Side-chain replacements in a minibinder against a lipocalin-like protein

The target is a lipocalin-like domain-containing protein from Tenacibaculum.

Target sequence: MIGCSSNDDIDNNSVSIIGEWTLKAKFSSDGTDKNIDVCEQRSNITYKSNNTFDSNYFRTINGDCTLEDQDQNIEYKVEGNILEITYSYTRNGQTIIDVKKNKIKFPNNNTLETYEINQNGTTDSFPGDVWTKKE

Starting binder sequence: MSELFKILLKDFVGVVERILENENFQEVSVERIDEELGVKRKVTLKYDPETNTVIVKLEVEQGDKKKILAEAMKKEELKKLLKELKQ

This is the structural model for those sequences.
């Protein structure tokens, strides 16, 4: 890690998304804290250097902490402050491609914020998800 | 509910409707394999009659890629969604 970054935001060249992150918080588009529980905080993403990620999303359903969404070896790329995820599956001889884009920020070396980019190209003013780097 | 969830569920509409006709089901899984393309798709329905809630889990595997999506909804909401997906 380059120790010269003094303002802790933005220095994209000295901070990497690569590594394992656990979900710390979620916010609504108006900035309201969703107050996620310990089950949702088990959620995690590992961005790998081979440009794929693994993820596990948990949520409490009927009192049980349930794996609700999981990805393994899904392609991603980061260009500037844009994280692009490409879901690609073959179905009935056809390739289905679904691309999701988020704006990302690193408020410090151990925090990743992701911001939703709306269909009209605007970016939410508050992060949708806040992630903490796992030690 | 994501569009990907709907796309994946669409492949199972008929079989899920048949499962829902059985008022006593607890958990049923159905798997579809496209051997030529190496794609495995699976739907699992888990029903809790006390809450009238069905957890619908969809799994897709191709090579080393894997995706799981799960949604919880009332049984009647699932029936309505299936009708919409048939169109």
């Amino acid at each position: 890690m380059i120790g010269c970054s003094s303002n802790d935001d933005i220095d994209n060249n000295s901070v990497s998304i690569i590594g394992e992150w656990t979900l710390k918080a979620k916010f609504s588009s108006d900035g309201t804290d969703k107050n996620i529980d310990v089950c949702e905080q088990r959620s995690n993403i590992t961005y790998k250097s081979n440009n794929t990620f693994d993820s596990n999303y948990f949520r409490t359903i009927n009192g049980d902490c349930t794996l609700e969404d999981q990805d393994q070896n899904i392609e991603y790329k980061v260009e500037g402050n844009i994280l692009e995820i490409t879901y690609s599956y073959t179905r009935n001889g056809q390739t289905i491609i679904d691309v999701k884009k988020n704006k990302i920020k690193f408020p410090n070396n151990n925090t990743l914020e992701t911001y939703e980019i709306n269909q009209n190209g605007t970016t939410d003013s508050f992060p949708g998800d806040v992630w903490t780097k796992k030690e | 509910m994501s569009e990907l969830f709907k796309i994946l569920l669409k492949d199972f509409v008929g079989v899920v409707e048949r499962i829902l006709e059985n008022e006593n089901f607890q958990e049923v899984s159905v798997e579809r394999i496209d051997e030529e393309l190496g794609v495995k798709r699976k739907v699992t329905l888990k029903y809790d009659p006390e809450t009238n809630t069905v957890i619908v889990k969809l799994e897709v595997e191709q090579g080393d890629k894997k995706k799981i999506l799960a949604e919880a909804m009332k049984k009647e909401e699932l029936k309505k969604l299936l009708k919409e997906l048939k169109q």

All structures and effects on binding described here are computed, not measured.

The first candidate combines T53D, K66Y and I68V and is expected to reduce affinity. In the starting binder, Lys66 and Leu69 flank Ile68 on strand 4. Lys66 and Ile68 form backbone hydrogen bonds with target Gln72 and Gln70, respectively, while binder Thr53 only grazes target Asn62. The candidate cannot be placed reliably on the target, and no single replacement can be blamed. The starting sequence remains the working design.

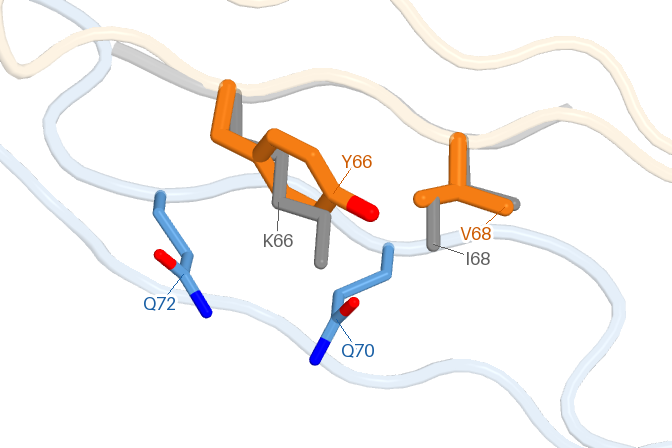
K66Y and I68V beside target Gln70 and Gln72, with old side chains gray, new ones orange and target residues blue. The close-ups each come from a single predicted structure, whose polar contacts are dashed; only those that persist from model to model count as bonds in the text.

I68L alone is expected to enhance affinity greatly. Leucine keeps the backbone pairing and packing with target Gln70 and also reaches target Leu67. Moving the side-chain branch one carbon away from the backbone may let it fit better against the target strand. This candidate becomes the working design.

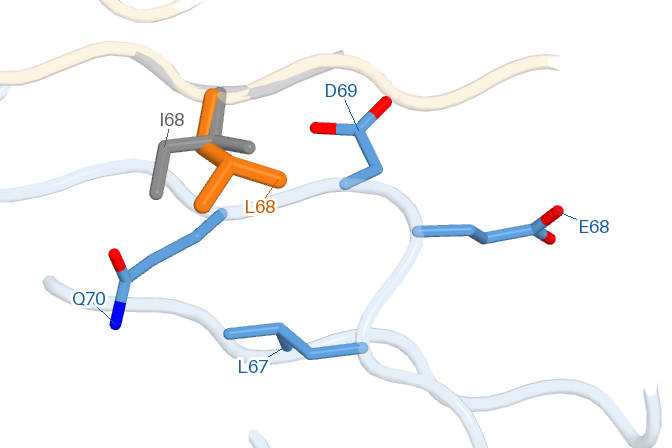
I68L against target Leu67 through Gln70.

Together, L37I, K65L and L69P are expected to reduce affinity sharply. Binder Leu37 ordinarily rests on target Thr90, Lys65 bonds to the backbone of target Ser88, and Leu69 lies against target Asp69. No dependable complex emerges for the candidate. Proline lacks an amide hydrogen and could distort strand 4, but its effect is not isolated.

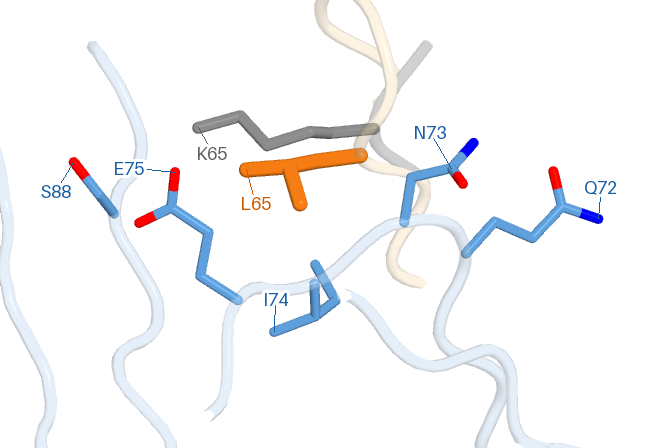
K65L, overlaid on the earlier design's pose, near target Asn73, Glu75 and Ser88.

A large loss of affinity is also expected from I55H, K66R and L68I. They put a polar ring where binder Ile55 meets the hydrophobic target Ile61, change the residue paired with target Gln72, and undo the favorable leucine. The reversal probably contributes, although the binding geometry is too uncertain to show new contacts.

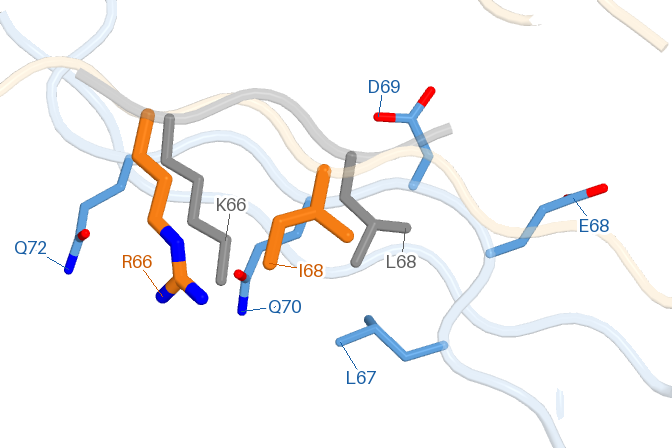
L68I and K66R near target Leu67, Gln70 and Gln72.

L4S, in helix 1, is expected to reduce affinity. Leucine lies against target Tyr89, whereas serine merely brushes target Asp98, and binder Lys67 loses its contact with the tyrosine too. A small polar side chain appears to cover this aromatic ring poorly.

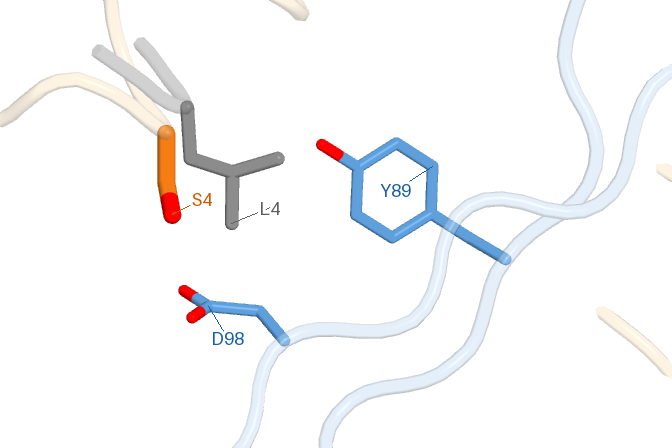
L4S with target Tyr89 and Asp98.

The candidate carrying D11Q, D48H and I55P is expected to reduce affinity substantially. Binder Gln11 still touches target Arg91 but cannot form aspartate's salt bridge. Binder Pro55 gives up the contact with target Ile61 and may disturb strand 3, while position 48 stays at the fringe of target Asn62. Either the lost charge pair or the proline could be responsible.

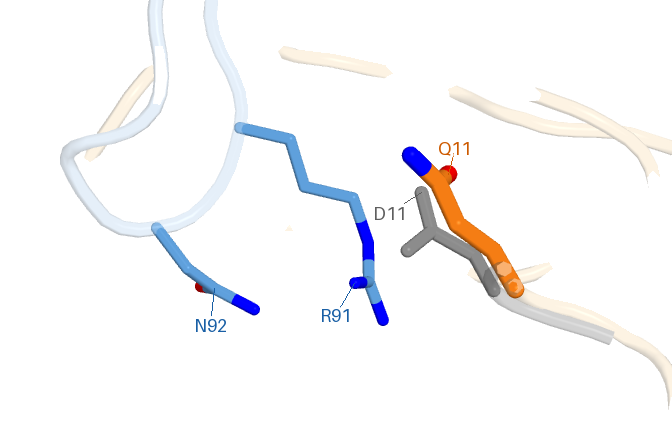
D11Q beside target Arg91 and Asn92.

With D64L, K65G and L68F, affinity is expected to fall steeply. The original residues engage target Asn73, Ser88, and Leu67 and Gln70, respectively, and the candidate has no trustworthy bound arrangement. Glycine may loosen strand 4 and phenylalanine may be too bulky, but the effects cannot be separated here.

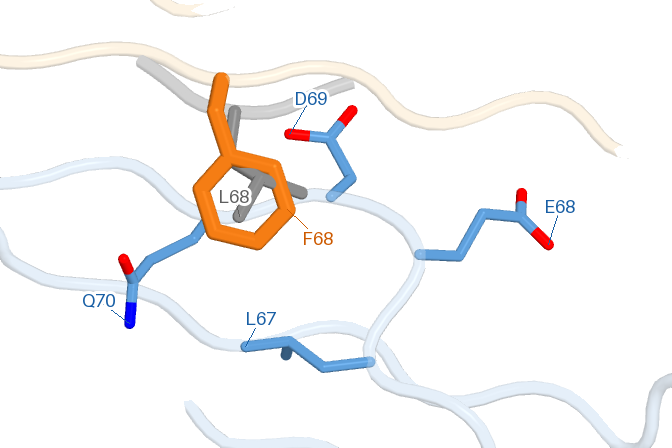
L68F alongside target Leu67 through Gln70.

D64L by itself is expected to leave affinity about the same. Both residues at this loop position lie against target Asn73 and hydrogen-bond to it through the binder backbone, so the carboxylate seems dispensable. That points to K65G or L68F in the preceding loss. The working design keeps Asp64.

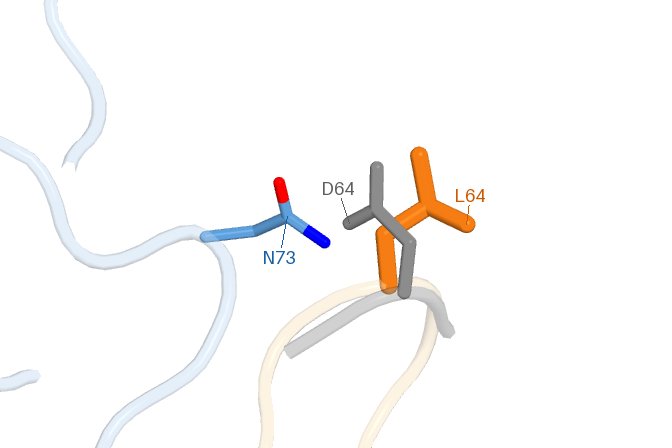
D64L next to target Asn73.

Little change in affinity is expected from I7Q. Isoleucine on helix 1 leans on target Arg91, while glutamine only skims Arg91 and nearby Ile96. This packing apparently contributes little, and the replacement is not kept.

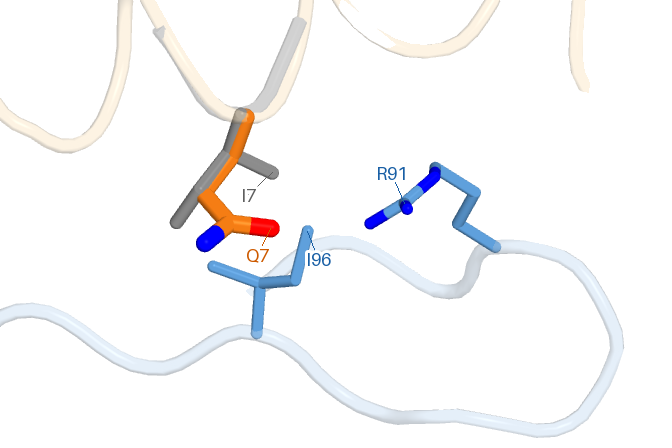
I7Q with target Arg91 and Ile96.

L8M is expected to enhance affinity. Leucine at this helix position has no consistent target contact, but the longer, flexible methionine reaches target Tyr89, plausibly because sulfur and aromatic rings pack well together. Binder Leu4, Ile7 and Thr51 gain contacts with target Tyr87, Ile96 and Asn62, respectively, although binder Lys67 loses its salt bridge to target Asp69 and its packing on Tyr89. Met8 joins Leu68 in the working design.

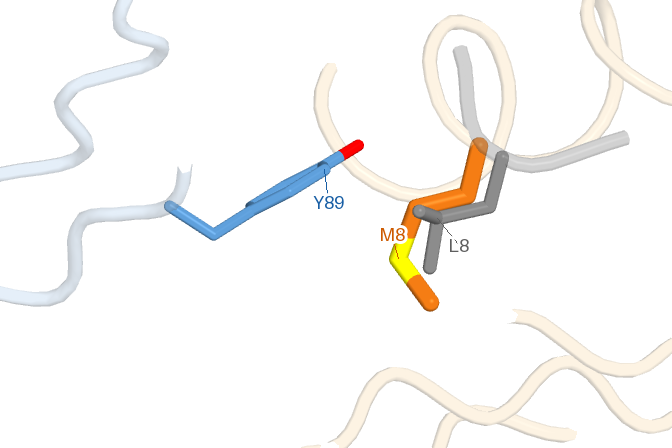
L8M beside target Tyr89.

K66R is expected to make no appreciable difference to affinity. Arginine preserves lysine's charge, its hydrogen bond to target Gln70, and its backbone pairing and packing with target Gln72. The two seem interchangeable, and lysine stays.

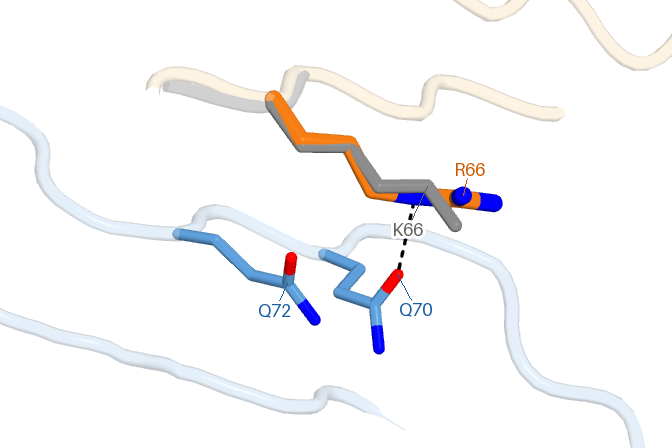
K66R with target Gln70 and Gln72.

On its own, L68F is expected to reduce affinity greatly. Phenylalanine retains the pairing with target Gln70 and touches target Leu67, so reaching Leu67 cannot by itself explain leucine's advantage. Elsewhere, binder Ile55 and Ile7 lose target Ile61 and Ile96, and binder Glu71 approaches the like-charged target Glu68. The ring may shift how the whole binder sits.

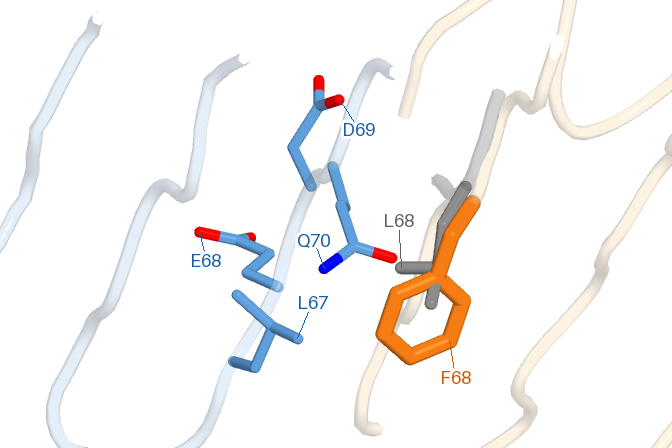
L68F near target Leu67, Glu68, Asp69 and Gln70.

Combining M8I, V60S and A70F is expected to reduce affinity markedly. Binder Met8 and Val60 both touch target Tyr89, and neither Ile8 nor Ser60 holds a target contact. Binder Phe70 keeps its backbone pairing with target Glu68 and adds packing on target Ile61 and Thr66. Uncovering Tyr89 is a plausible cause, though the added ring may also carry a cost.

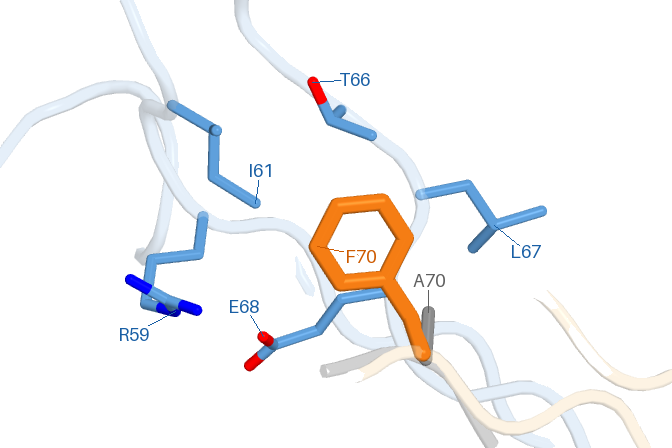
A70F among target Ile61, Thr66 and Glu68.

K66Q is expected to reduce affinity. Glutamine maintains the contacts with target Gln72 but loses lysine's hydrogen bond to target Gln70. Since arginine keeps that bond and is tolerated, engagement of Gln70 seems useful.

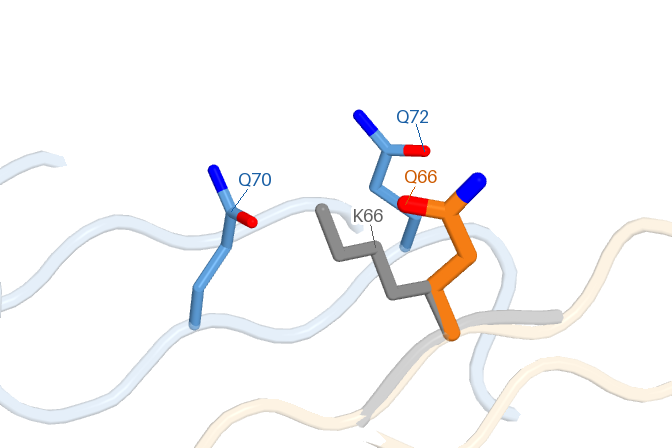
K66Q beside target Gln70 and Gln72.

The reversal L68I is expected to reduce affinity by a wide margin. Both isomers pair with and lie against target Gln70, so the local contacts do not explain the gap. Farther away, binder Ile7 loses target Arg91 and binder Thr51 loses target Asn62, suggesting that side-chain shape at position 68 influences the overall fit.

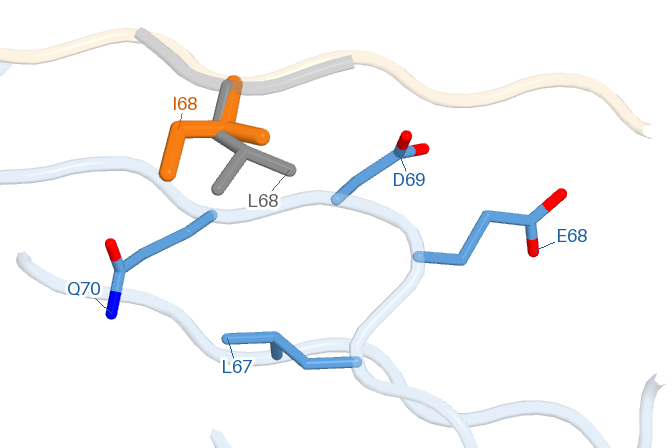
L68I against target Leu67 through Gln70.

Affinity is expected to hold roughly steady with I7L, V60T and D64E. Binder Leu7 trades target Ile96 for Tyr89 while keeping Arg91, and Glu64 retains the contacts with target Asn73. Binder Thr60, similar in shape to valine, still touches Tyr89, as serine does not. Gains and losses elsewhere may balance, and the working design is unchanged.

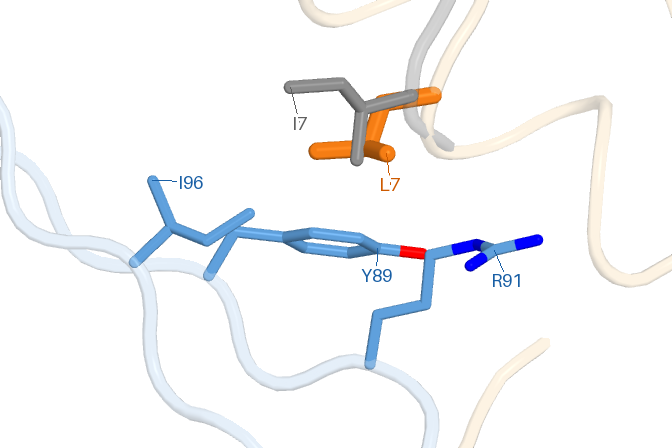
I7L with target Tyr89, Arg91 and Ile96.

K66Y is expected to leave affinity essentially unchanged. Tyrosine keeps the pairing with target Gln72 and exchanges the hydrogen bond to target Gln70 for packing against it. Positive charge therefore seems unnecessary here, and either kind of contact with Gln70 may serve. The replacement is not carried forward.

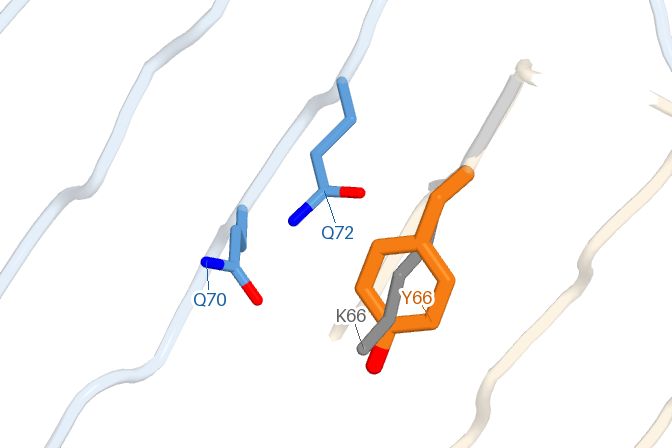
K66Y next to target Gln70 and Gln72.

The set L4Y, M8L and A70N is expected to reduce affinity. Binder position 4 switches from target Tyr87 to Tyr89, and Asn70 adds a hydrogen bond to the backbone of target Leu67. Binder Leu8, however, loses methionine's contact with Tyr89. That fits the earlier benefit of L8M, though the other replacements may contribute.

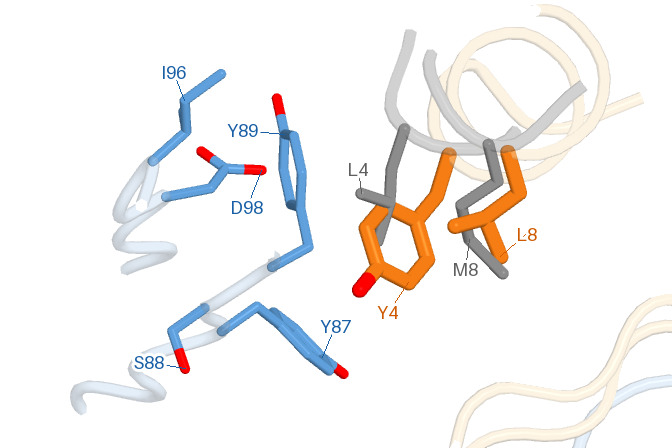
L4Y and M8L near target Tyr87, Tyr89 and Ile96.

R41K, A70V and A72E together are expected to enhance affinity. Binder Arg41, on strand 2, hardly reaches target Arg91 and Asn92, whereas lysine lies against target Tyr89 and hydrogen-bonds both to it and to the backbone of target Thr90. Binder Val70 and Glu72 keep the alanines' contacts with target Glu68 and Ile61, respectively. Lysine shows the clearest change in contacts, and valine generally suits a strand, but the gain belongs to the set. All three are adopted.

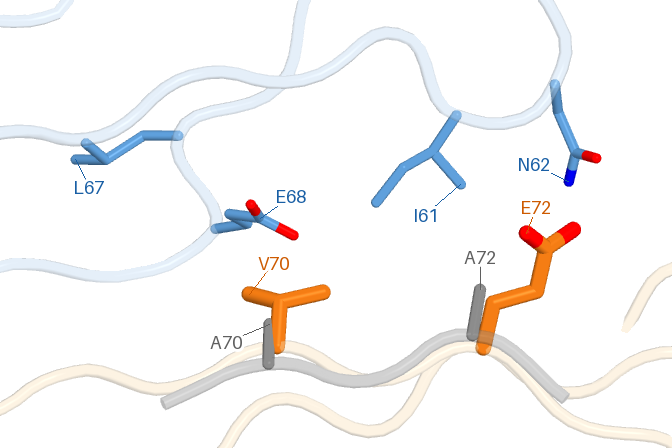
A70V and A72E with target Ile61, Asn62, Leu67 and Glu68.

The best design overall carries L8M, R41K, I68L, A70V and A72E. Its interface is modelled with confidence, and its affinity is expected to be far higher than that of the starting binder.

Final binder sequence: MSELFKIMLKDFVGVVERILENENFQEVSVERIDEELGVKKKVTLKYDPETNTVIVKLEVEQGDKKKLLVEEMKKEELKKLLKELKQ

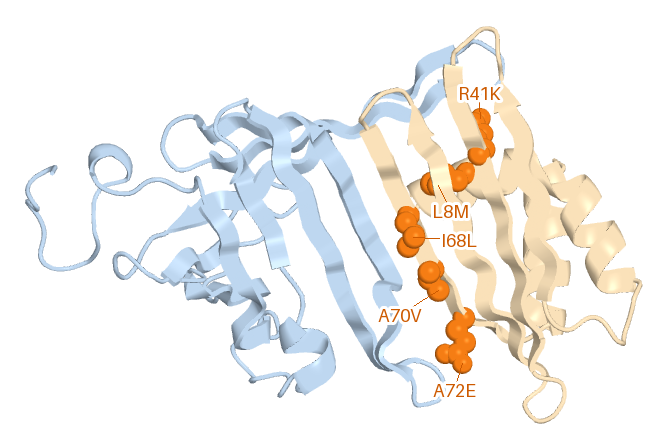
The final complex, with the target pale blue, the binder pale orange and side chains that differ from the start as orange spheres.

For this target, the predictions favor a binder strand whose positions 66, 68 and 70 pair through the backbone with target Gln72, Gln70 and Glu68. Position 68 strongly prefers leucine to isoleucine or phenylalanine. Position 66 accepts lysine, arginine or tyrosine, each able to reach target Gln70, although lysine does not do so in every model. Between them, binder Lys67 complements the acidic target Asp69 and Asp71.

The predictions also favor enclosing target Tyr89, with methionine at binder position 8, a hydrophobic residue such as leucine at 4, and valine or threonine at 60. Binder Lys41 at the tyrosine, Asp11 opposite target Arg91 and Ile55 against target Ile61 are supported only by combined replacements. Binder positions 7 and 64 tolerate the alternatives tried. The changes to avoid are glutamine at 66, replacements that uncover Tyr89 and, less certainly, proline or glycine in the contacting strands.